# Side-chain replacements in a nanobody against an Aureimonas DUF4174 protein

The target, a DUF4174 domain-containing protein from Aureimonas: MDFHLLAPVLLASGVAASAGSLDALRWENRVLLFVSSEGGAADAERQEAFLRGRERDLAERQMTVIAVRGQDVRVLAGKAPRDLSADALRRETRVGDAPFVAVLIGLDGGVKWTSRTPTPLDEINAVIDAMPMRRAGLDR

The starting binder, a nanobody (VHH): QVQLVESGGGLVRTGGSLRLSCAASGSLTPILQTKWYRQAPGLQREWIATITDEGGVVYASSVEGRFTGSRENEETVYLYLNNLEPEDTAVYYCEVAELIILRYYWGQGTQVTVSS

Predicted complex (target, then binder):
Amino acid sequence: MDFHLLAPVLLASGVAASAGSLDALRWENRVLLFVSSEGGAADAERQEAFLRGRERDLAERQMTVIAVRGQDVRVLAGKAPRDLSADALRRETRVGDAPFVAVLIGLDGGVKWTSRTPTPLDEINAVIDAMPMRRAGLDR
Amino acid sequence: QVQLVESGGGLVRTGGSLRLSCAASGSLTPILQTKWYRQAPGLQREWIATITDEGGVVYASSVEGRFTGSRENEETVYLYLNNLEPEDTAVYYCEVAELIILRYYWGQGTQVTVSS
């Protein structure tokens, strides 16, 4: 990379815009992101219902939970950057146009699991607990 | 275009075992996960296992301890069905999700029949 790429990227606000919306969470939190359109509203509500009352389990696994409904972004649990954009989150996670999609993003920022239907937290926890880093104790 | 072929079904007696396979053919694409479902006559399709690209396997409570999933390679996964019961009789399907654009593919299924 030549000096042009280093200098303008480091100095321009475009550096922050070109970074992933969830970069601040990398190596800090896992992310459960679920995205819905109008046609997926019932599925989004069921997904939230599966998470209700489970804050301790989410915190134990360093989870941030983000719901995107249309253009609205809600942080349901954990820490998250301010000013998250629904459009940016859809592009960066490549969830497509399905009425409802859930994705689990690991500590490294990669998508680790996805579902087109609402999923009970115990199943999501089992996926997290099967990850190599979780099994090896390399994270909290 | 990815095509999925399930195989390994058949007729077994109660207590028997089978190995199912799900093989993806066609263009090579990164595969995020493979899920196994089953559908018994007159019932809704039931999720039974998820195998991730990292090799983690998650099971439905109805089959945990009896079924074992594994990834052979990026294109093929197995599901070992042990201690089979007549209630396990179903058509077994696999579903694959691509990593890059989260497209989903599924196969035609393989019949498992468990006789008492």

The site centres on the target's strand K112 to S115, with a loop around R94 and V95 and a helical face carrying E123, A126 and V127. The binder's CDR1 lies along the strand, where L32 packs on V111 through T114, and Q33 and K35 hydrogen-bond to the T114 backbone. In CDR2, E54 pairs with target K112, and V58 rests on A126 and V127. Framework W47 covers target E123, while L102 and Y104 of CDR3 converge on T114.

All structures and outcomes here come from structure prediction, and no binding has been measured. Numbering is sequential along each chain, not an antibody scheme. Each mutant is compared with the parent sequence, meaning the best design up to that point.

## 1. Q33E

Against the parent sequence, the Q33E mutant loses heavily on predicted affinity. Binder Q33 packs on target T114 and hydrogen-bonds to its backbone, whereas the mutant has no reliably modelled binding mode. Glutamate keeps the shape of glutamine but trades a hydrogen-bond donor for a negative charge, which this sequence apparently cannot accommodate. Q33 stays.

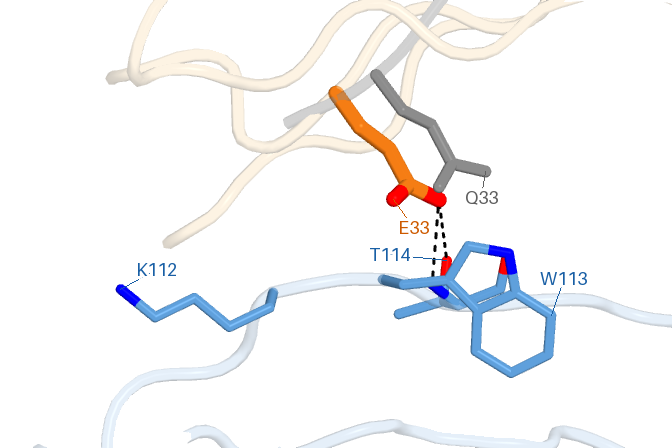
Q33E beside target K112, W113 and T114, with the old side chain gray, the new one orange and the target's residues blue. Each close-up shows one of several predicted models, with close polar atoms joined by dashes; a bond that most other predictions lack is treated as absent in the text.

## 2. I100R

In the I100R mutant, predicted recognition of the target is better. Both isoleucine and arginine at this CDR3 position only graze target R94, so direct contacts do not explain the gain. Arginine may suit an exposed position or alter how the loop sits. The replacement is carried forward, and this mutant becomes the parent sequence.

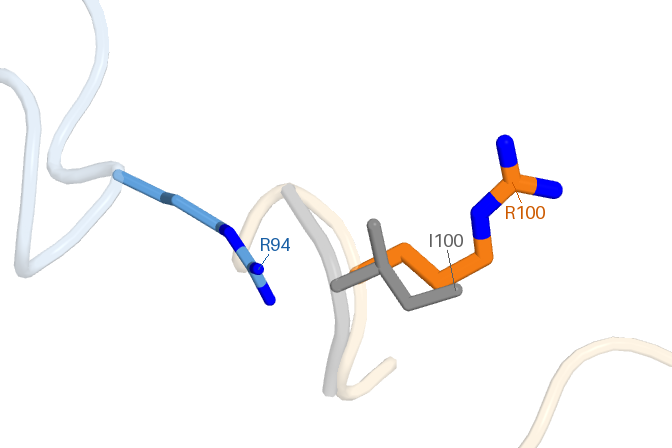
I100R near target R94.

## 3. G56S

With G56S introduced, the binder's predicted affinity holds steady. Serine, like glycine, only brushes target A130 from CDR2. The salt bridge between binder E54 and target K112 drops out of the model at no evident net cost. There seems to be room for a small side chain here, but with no gain, G56 stays.

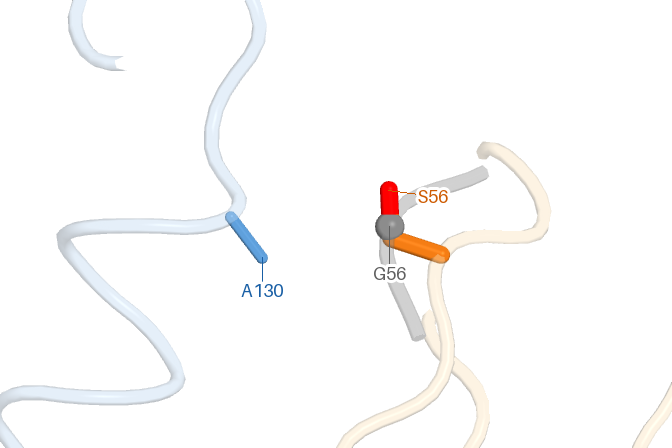
G56S near target A130.

## 4. L99G

The L99G replacement leaves the modelled hold on the target neither tighter nor looser. Neither leucine nor glycine at this CDR3 position makes a lasting contact with the target, so removing the side chain plausibly costs nothing in this arrangement. The parent sequence keeps L99.

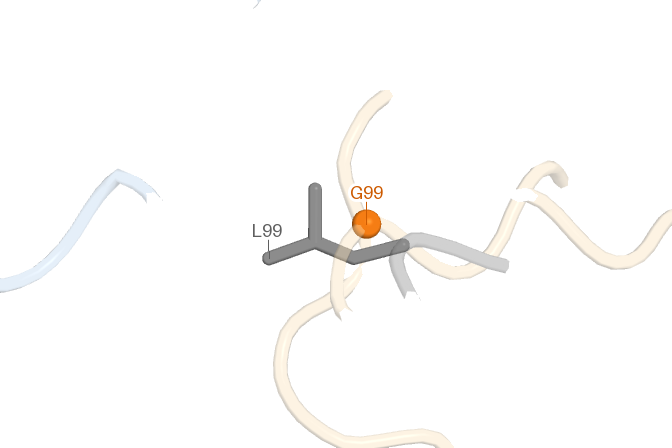
L99G, with no target residue close enough to be drawn.

## 5. Y104K

Against the parent sequence, the Y104K mutant loses by a wide margin on predicted affinity. Binder Y104 packs on target T114 and R116 and hydrogen-bonds to T114 and the S115 backbone. With lysine, the model cannot place the binder reliably. Losing the flat ring and its hydroxyl probably matters, as may bringing a positive charge toward R116. Y104 is retained.

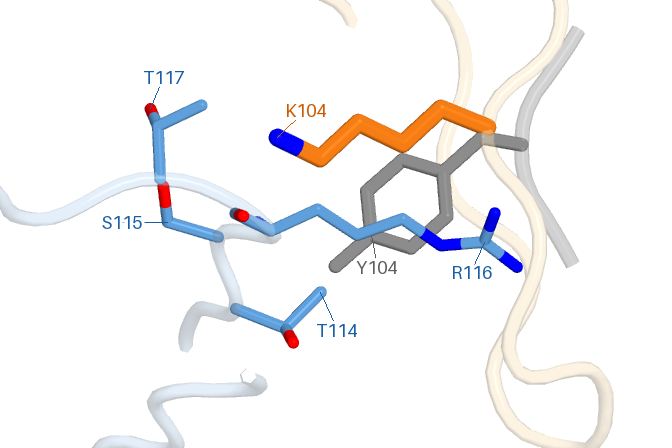
Y104K laid onto the parent sequence's pose, beside target T114, S115, R116 and T117.

## 6. L102K

In the L102K mutant, computed recognition of the target is poorer. Binder L102, in CDR3, packs against target R94, V95 and T114, while lysine keeps only a glancing contact with R94. The valine and the threonine's methyl group offer a nonpolar surface that likely suits leucine better than a flexible, charged chain. The replacement is dropped.

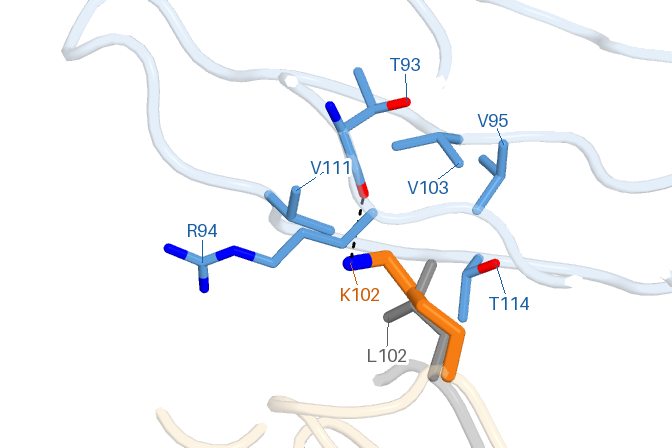
L102K among target T93, R94, V95, V103, V111 and T114.

## 7. L102S

With L102S introduced, predicted affinity falls. The leucine's packing gives way to a hydrogen bond between the backbones of binder S102 and target R94, and neighbouring binder I101 now packs on target T93 and T114. These new contacts appear not to make up for the lost hydrophobic side chain, and L102 stays.

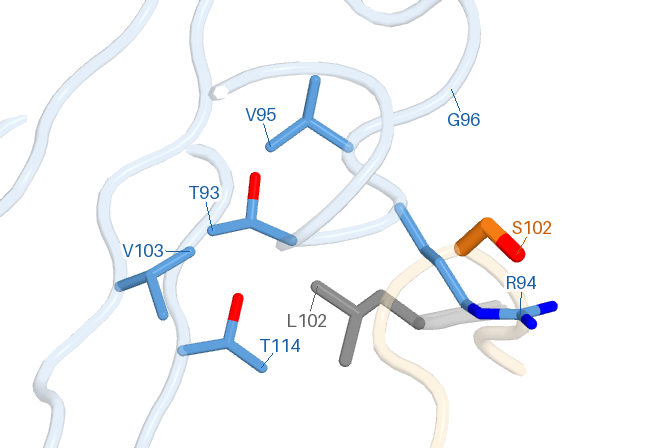
L102S among target T93, R94, V95, G96, V103 and T114.

## 8. Q33Y

The Q33Y replacement makes the modelled hold on the target much looser. Where binder Q33 fits against target T114 and bonds to its backbone, tyrosine yields no dependable complex. A rigid aromatic ring may be too bulky this close to the strand, so the parent sequence stands.

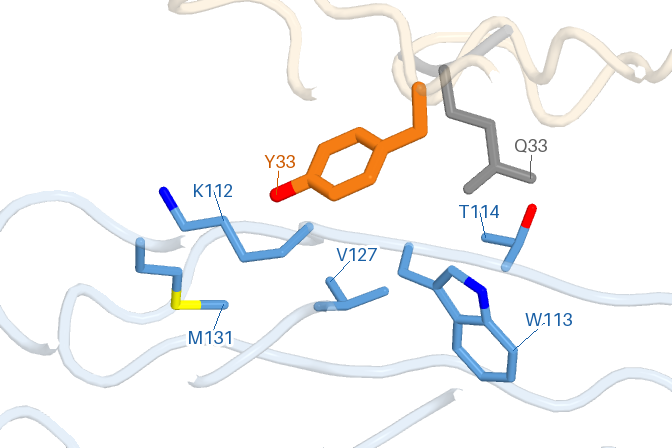
Q33Y with target K112, W113, T114, V127 and M131.

## 9. G56I

Against the parent sequence, the G56I mutant ties on predicted affinity. Isoleucine turns a marginal contact with target A130 into packing on A130 and M131. Elsewhere, binder K35 gains a hydrogen bond to target S115, and binder L32 loses its packing on W113. These changes may cancel, or this edge of the site may contribute little. G56 is kept.

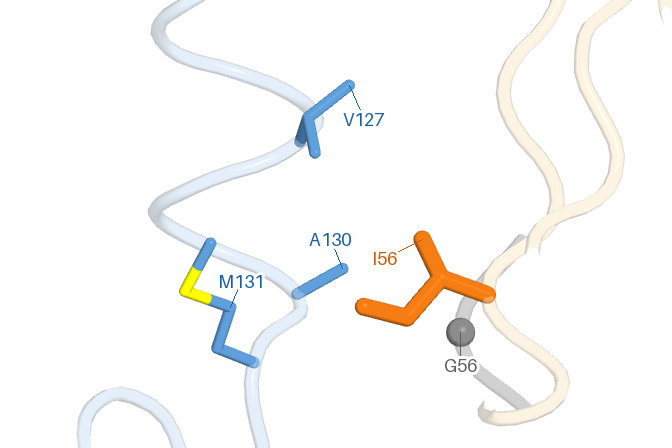
G56I beside target V127, A130 and M131.

## 10. Q33S

In the Q33S mutant, predicted recognition of the target is poorer, and the binder's placement is uncertain. Serine is polar but probably too short to reproduce the glutamine's packing and hydrogen bond at target T114. The loss is smaller than with tyrosine, but Q33 again stays.

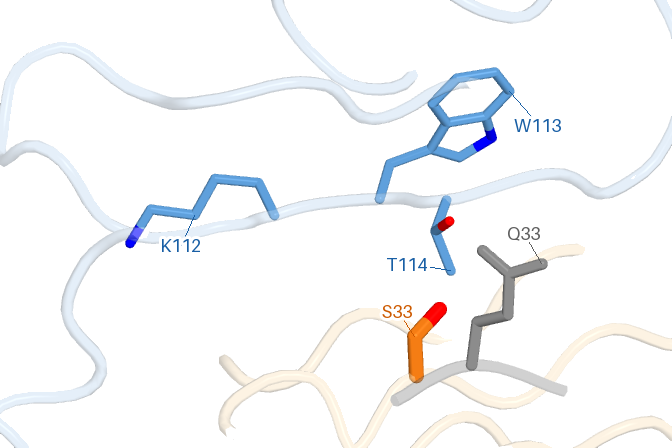
Q33S beside target K112, W113 and T114.

## 11. L102W

With L102W introduced, computed affinity falls sharply. The fit of binder L102 against target R94, V95 and T114 is replaced by no trustworthy binding mode. Tryptophan is hydrophobic but much larger than leucine, which suggests that space here is limited. The replacement is not kept.

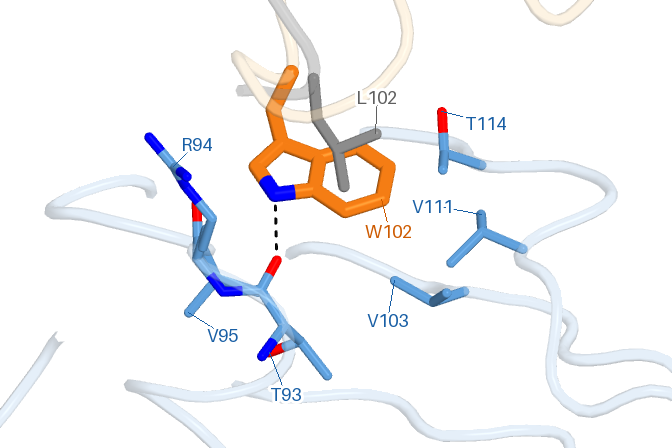
L102W among target T93, R94, V95, V103, V111 and T114.

## 12. Q33K

The Q33K replacement is predicted to loosen the hold on the target greatly. The model settles on no convincing complex to replace the one in which binder Q33 bonds to target T114. Lysine is longer, cannot accept a hydrogen bond through its side chain, and adds positive charge near target K112 and binder K35. Any of these could contribute, and the parent sequence is unchanged.

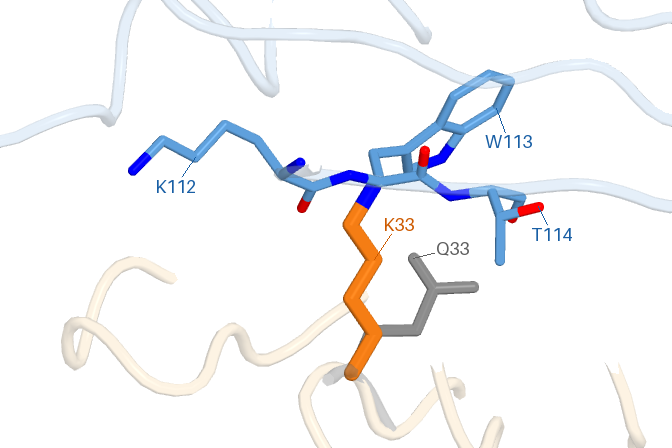
Q33K laid onto the parent sequence's pose, beside target K112, W113 and T114.

## 13. K35Y

Against the parent sequence, the K35Y mutant loses badly on predicted affinity, and its position on the target is unresolved. In the current parent, binder K35 only skims target W113, T114, S115 and E123. Such light contacts hardly explain the loss, though a ring may crowd a gap that flexible lysine fits, and the positive charge may complement E123. K35 remains.

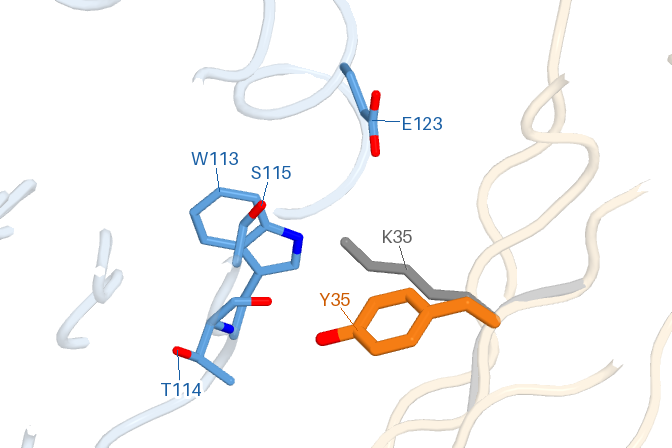
K35Y laid onto the parent sequence's pose, with target W113, T114, S115 and E123.

## 14. A97K

In the A97K mutant, modelled recognition of the target is far poorer. Binder A97, early in CDR3, lies just within reach of target T114, and with lysine there the complex is no longer predicted reliably. A residue that makes little contact may still have little room, and a long, charged chain probably does not fit. A97 is retained.

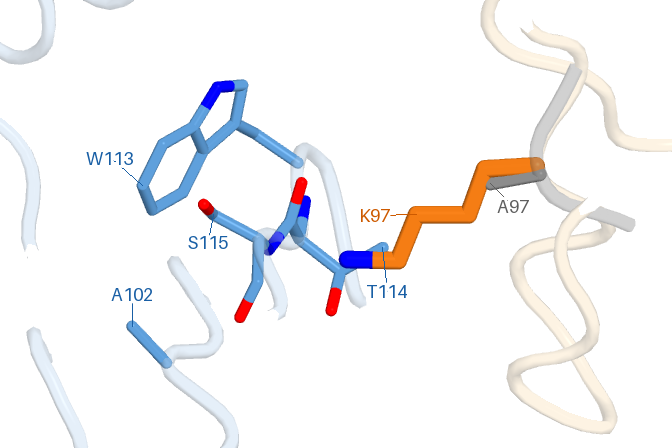
A97K laid onto the parent sequence's pose, with target A102, W113, T114 and S115.

## 15. L99T

With L99T introduced, predicted affinity holds steady. Threonine, like leucine and glycine, makes no consistent contact with the target. Binder position 99 appears indifferent to these side chains while it stays off the target's surface. With nothing gained, L99 stays.

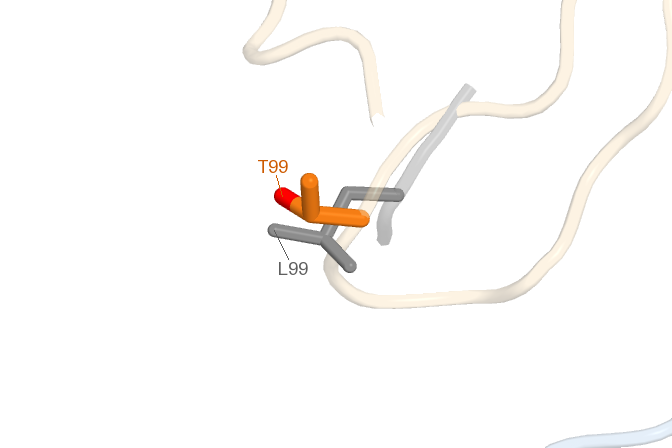
L99T, with no target residue near enough to be shown.

## 16. E54K

The E54K replacement makes the computed hold on the target looser. Binder E54 forms a salt bridge with target K112 and packs on K112 and P132, although it also lies near the like-charged D108. Lysine keeps no stable contact. Since the G56S mutant loses the salt bridge without penalty, the cost here may come from lost packing or repulsion by K112. E54 is kept.

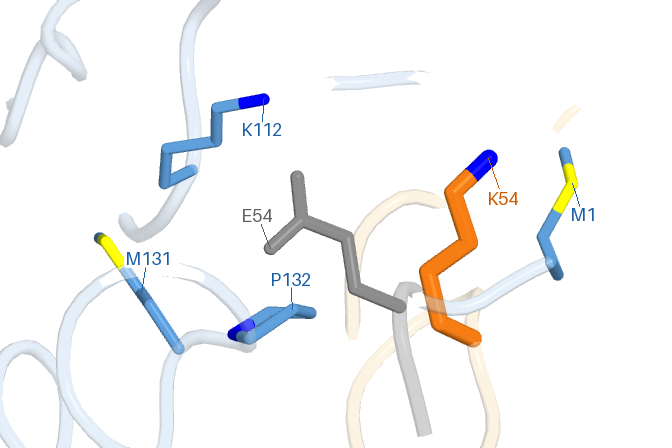
E54K with target M1, K112, M131 and P132.

## 17. L102F

Against the parent sequence, the L102F mutant loses on predicted affinity. Phenylalanine still packs on target R94 and T114 and reaches V103 and V111, but it gives up V95. Binder K35 also gains packing on target W113. The wider contact brings no benefit, so leucine's size and branched shape probably fit this patch better. L102 stays.

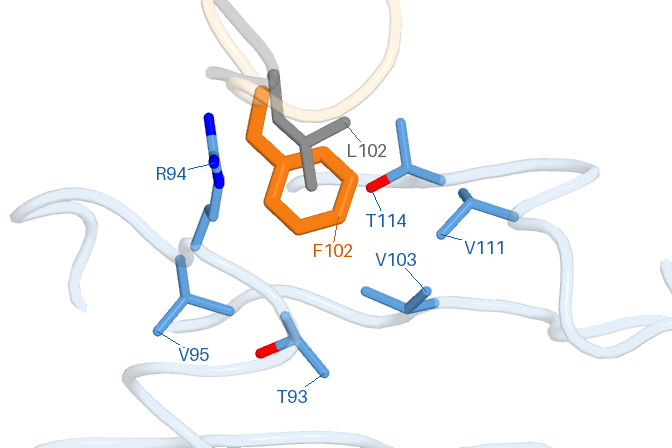
L102F among target T93, R94, V95, V103, V111 and T114.

## 18. Q33E

In the Q33E mutant, now made on the parent sequence carrying R100, predicted recognition of the target is far better. Binder E33 keeps a hydrogen bond to the target's T114 backbone and packs on W113 instead of T114. Binder L32 releases target V111, K112 and W113, and binder L99 moves in to pack on the same stretch.

This mutant differs from the first only by I100R, so the effect of glutamate depends on position 100. One possible explanation is that R100 balances the new negative charge and favors a CDR3 shape that brings L99 onto the strand, though the target contacts do not establish this. The replacement is carried forward.

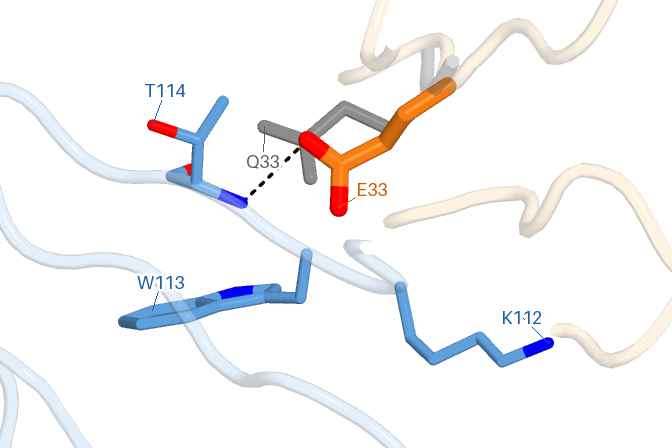
Q33E in the R100 background, beside target K112, W113 and T114.

## The best design and what the target favors

The best design combines Q33E and I100R: QVQLVESGGGLVRTGGSLRLSCAASGSLTPILETKWYRQAPGLQREWIATITDEGGVVYASSVEGRFTGSRENEETVYLYLNNLEPEDTAVYYCEVAELRILRYYWGQGTQVTVSS

It is predicted to bind far better than the starting nanobody, with a confidently modelled interface.

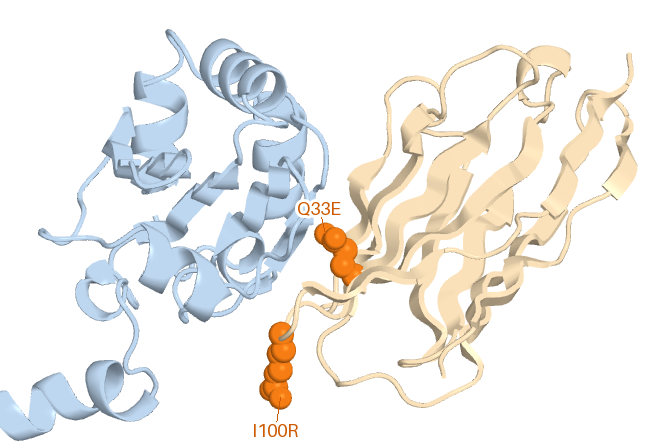
The whole final complex, with the target pale blue, the binder pale orange and the side chains that differ from the start as orange spheres.

The predictions favor an interface built around the target's V111 to R116 stretch, especially T114. Binder E33 and K35 hydrogen-bond to the T114 backbone, Y104 bonds to T114 and packs on it and R116, and L99 covers V111 through T114. Binder L102 fills the patch formed by target R94, V95, V103 and T114. Acidic binder residues meet the flanking positive charges, E54 at K112 and E95 at R116. On the helical face, binder W47 packs on E123 and V58 on A126 and V127, although W47, V58 and E95 are untested by replacement.

For further designs, the predictions favor glutamate at binder position 33 only together with R100, and glutamine otherwise. They also favor lysine at 35, an acid at 54, a small residue at 97, leucine at 102 and tyrosine at 104. Position 56 accepts serine or isoleucine without gain. Leucine is worth keeping at 99, because its tolerance of replacement applies to a parent in which it does not yet reach the target.

The modelled losses argue against lysine at binder positions 33, 54, 97, 102 and 104, aromatic rings at 33, 35 and 102, and serine at 33 or 102. When the parent sequence changes, an earlier replacement can deserve another test, as Q33E shows.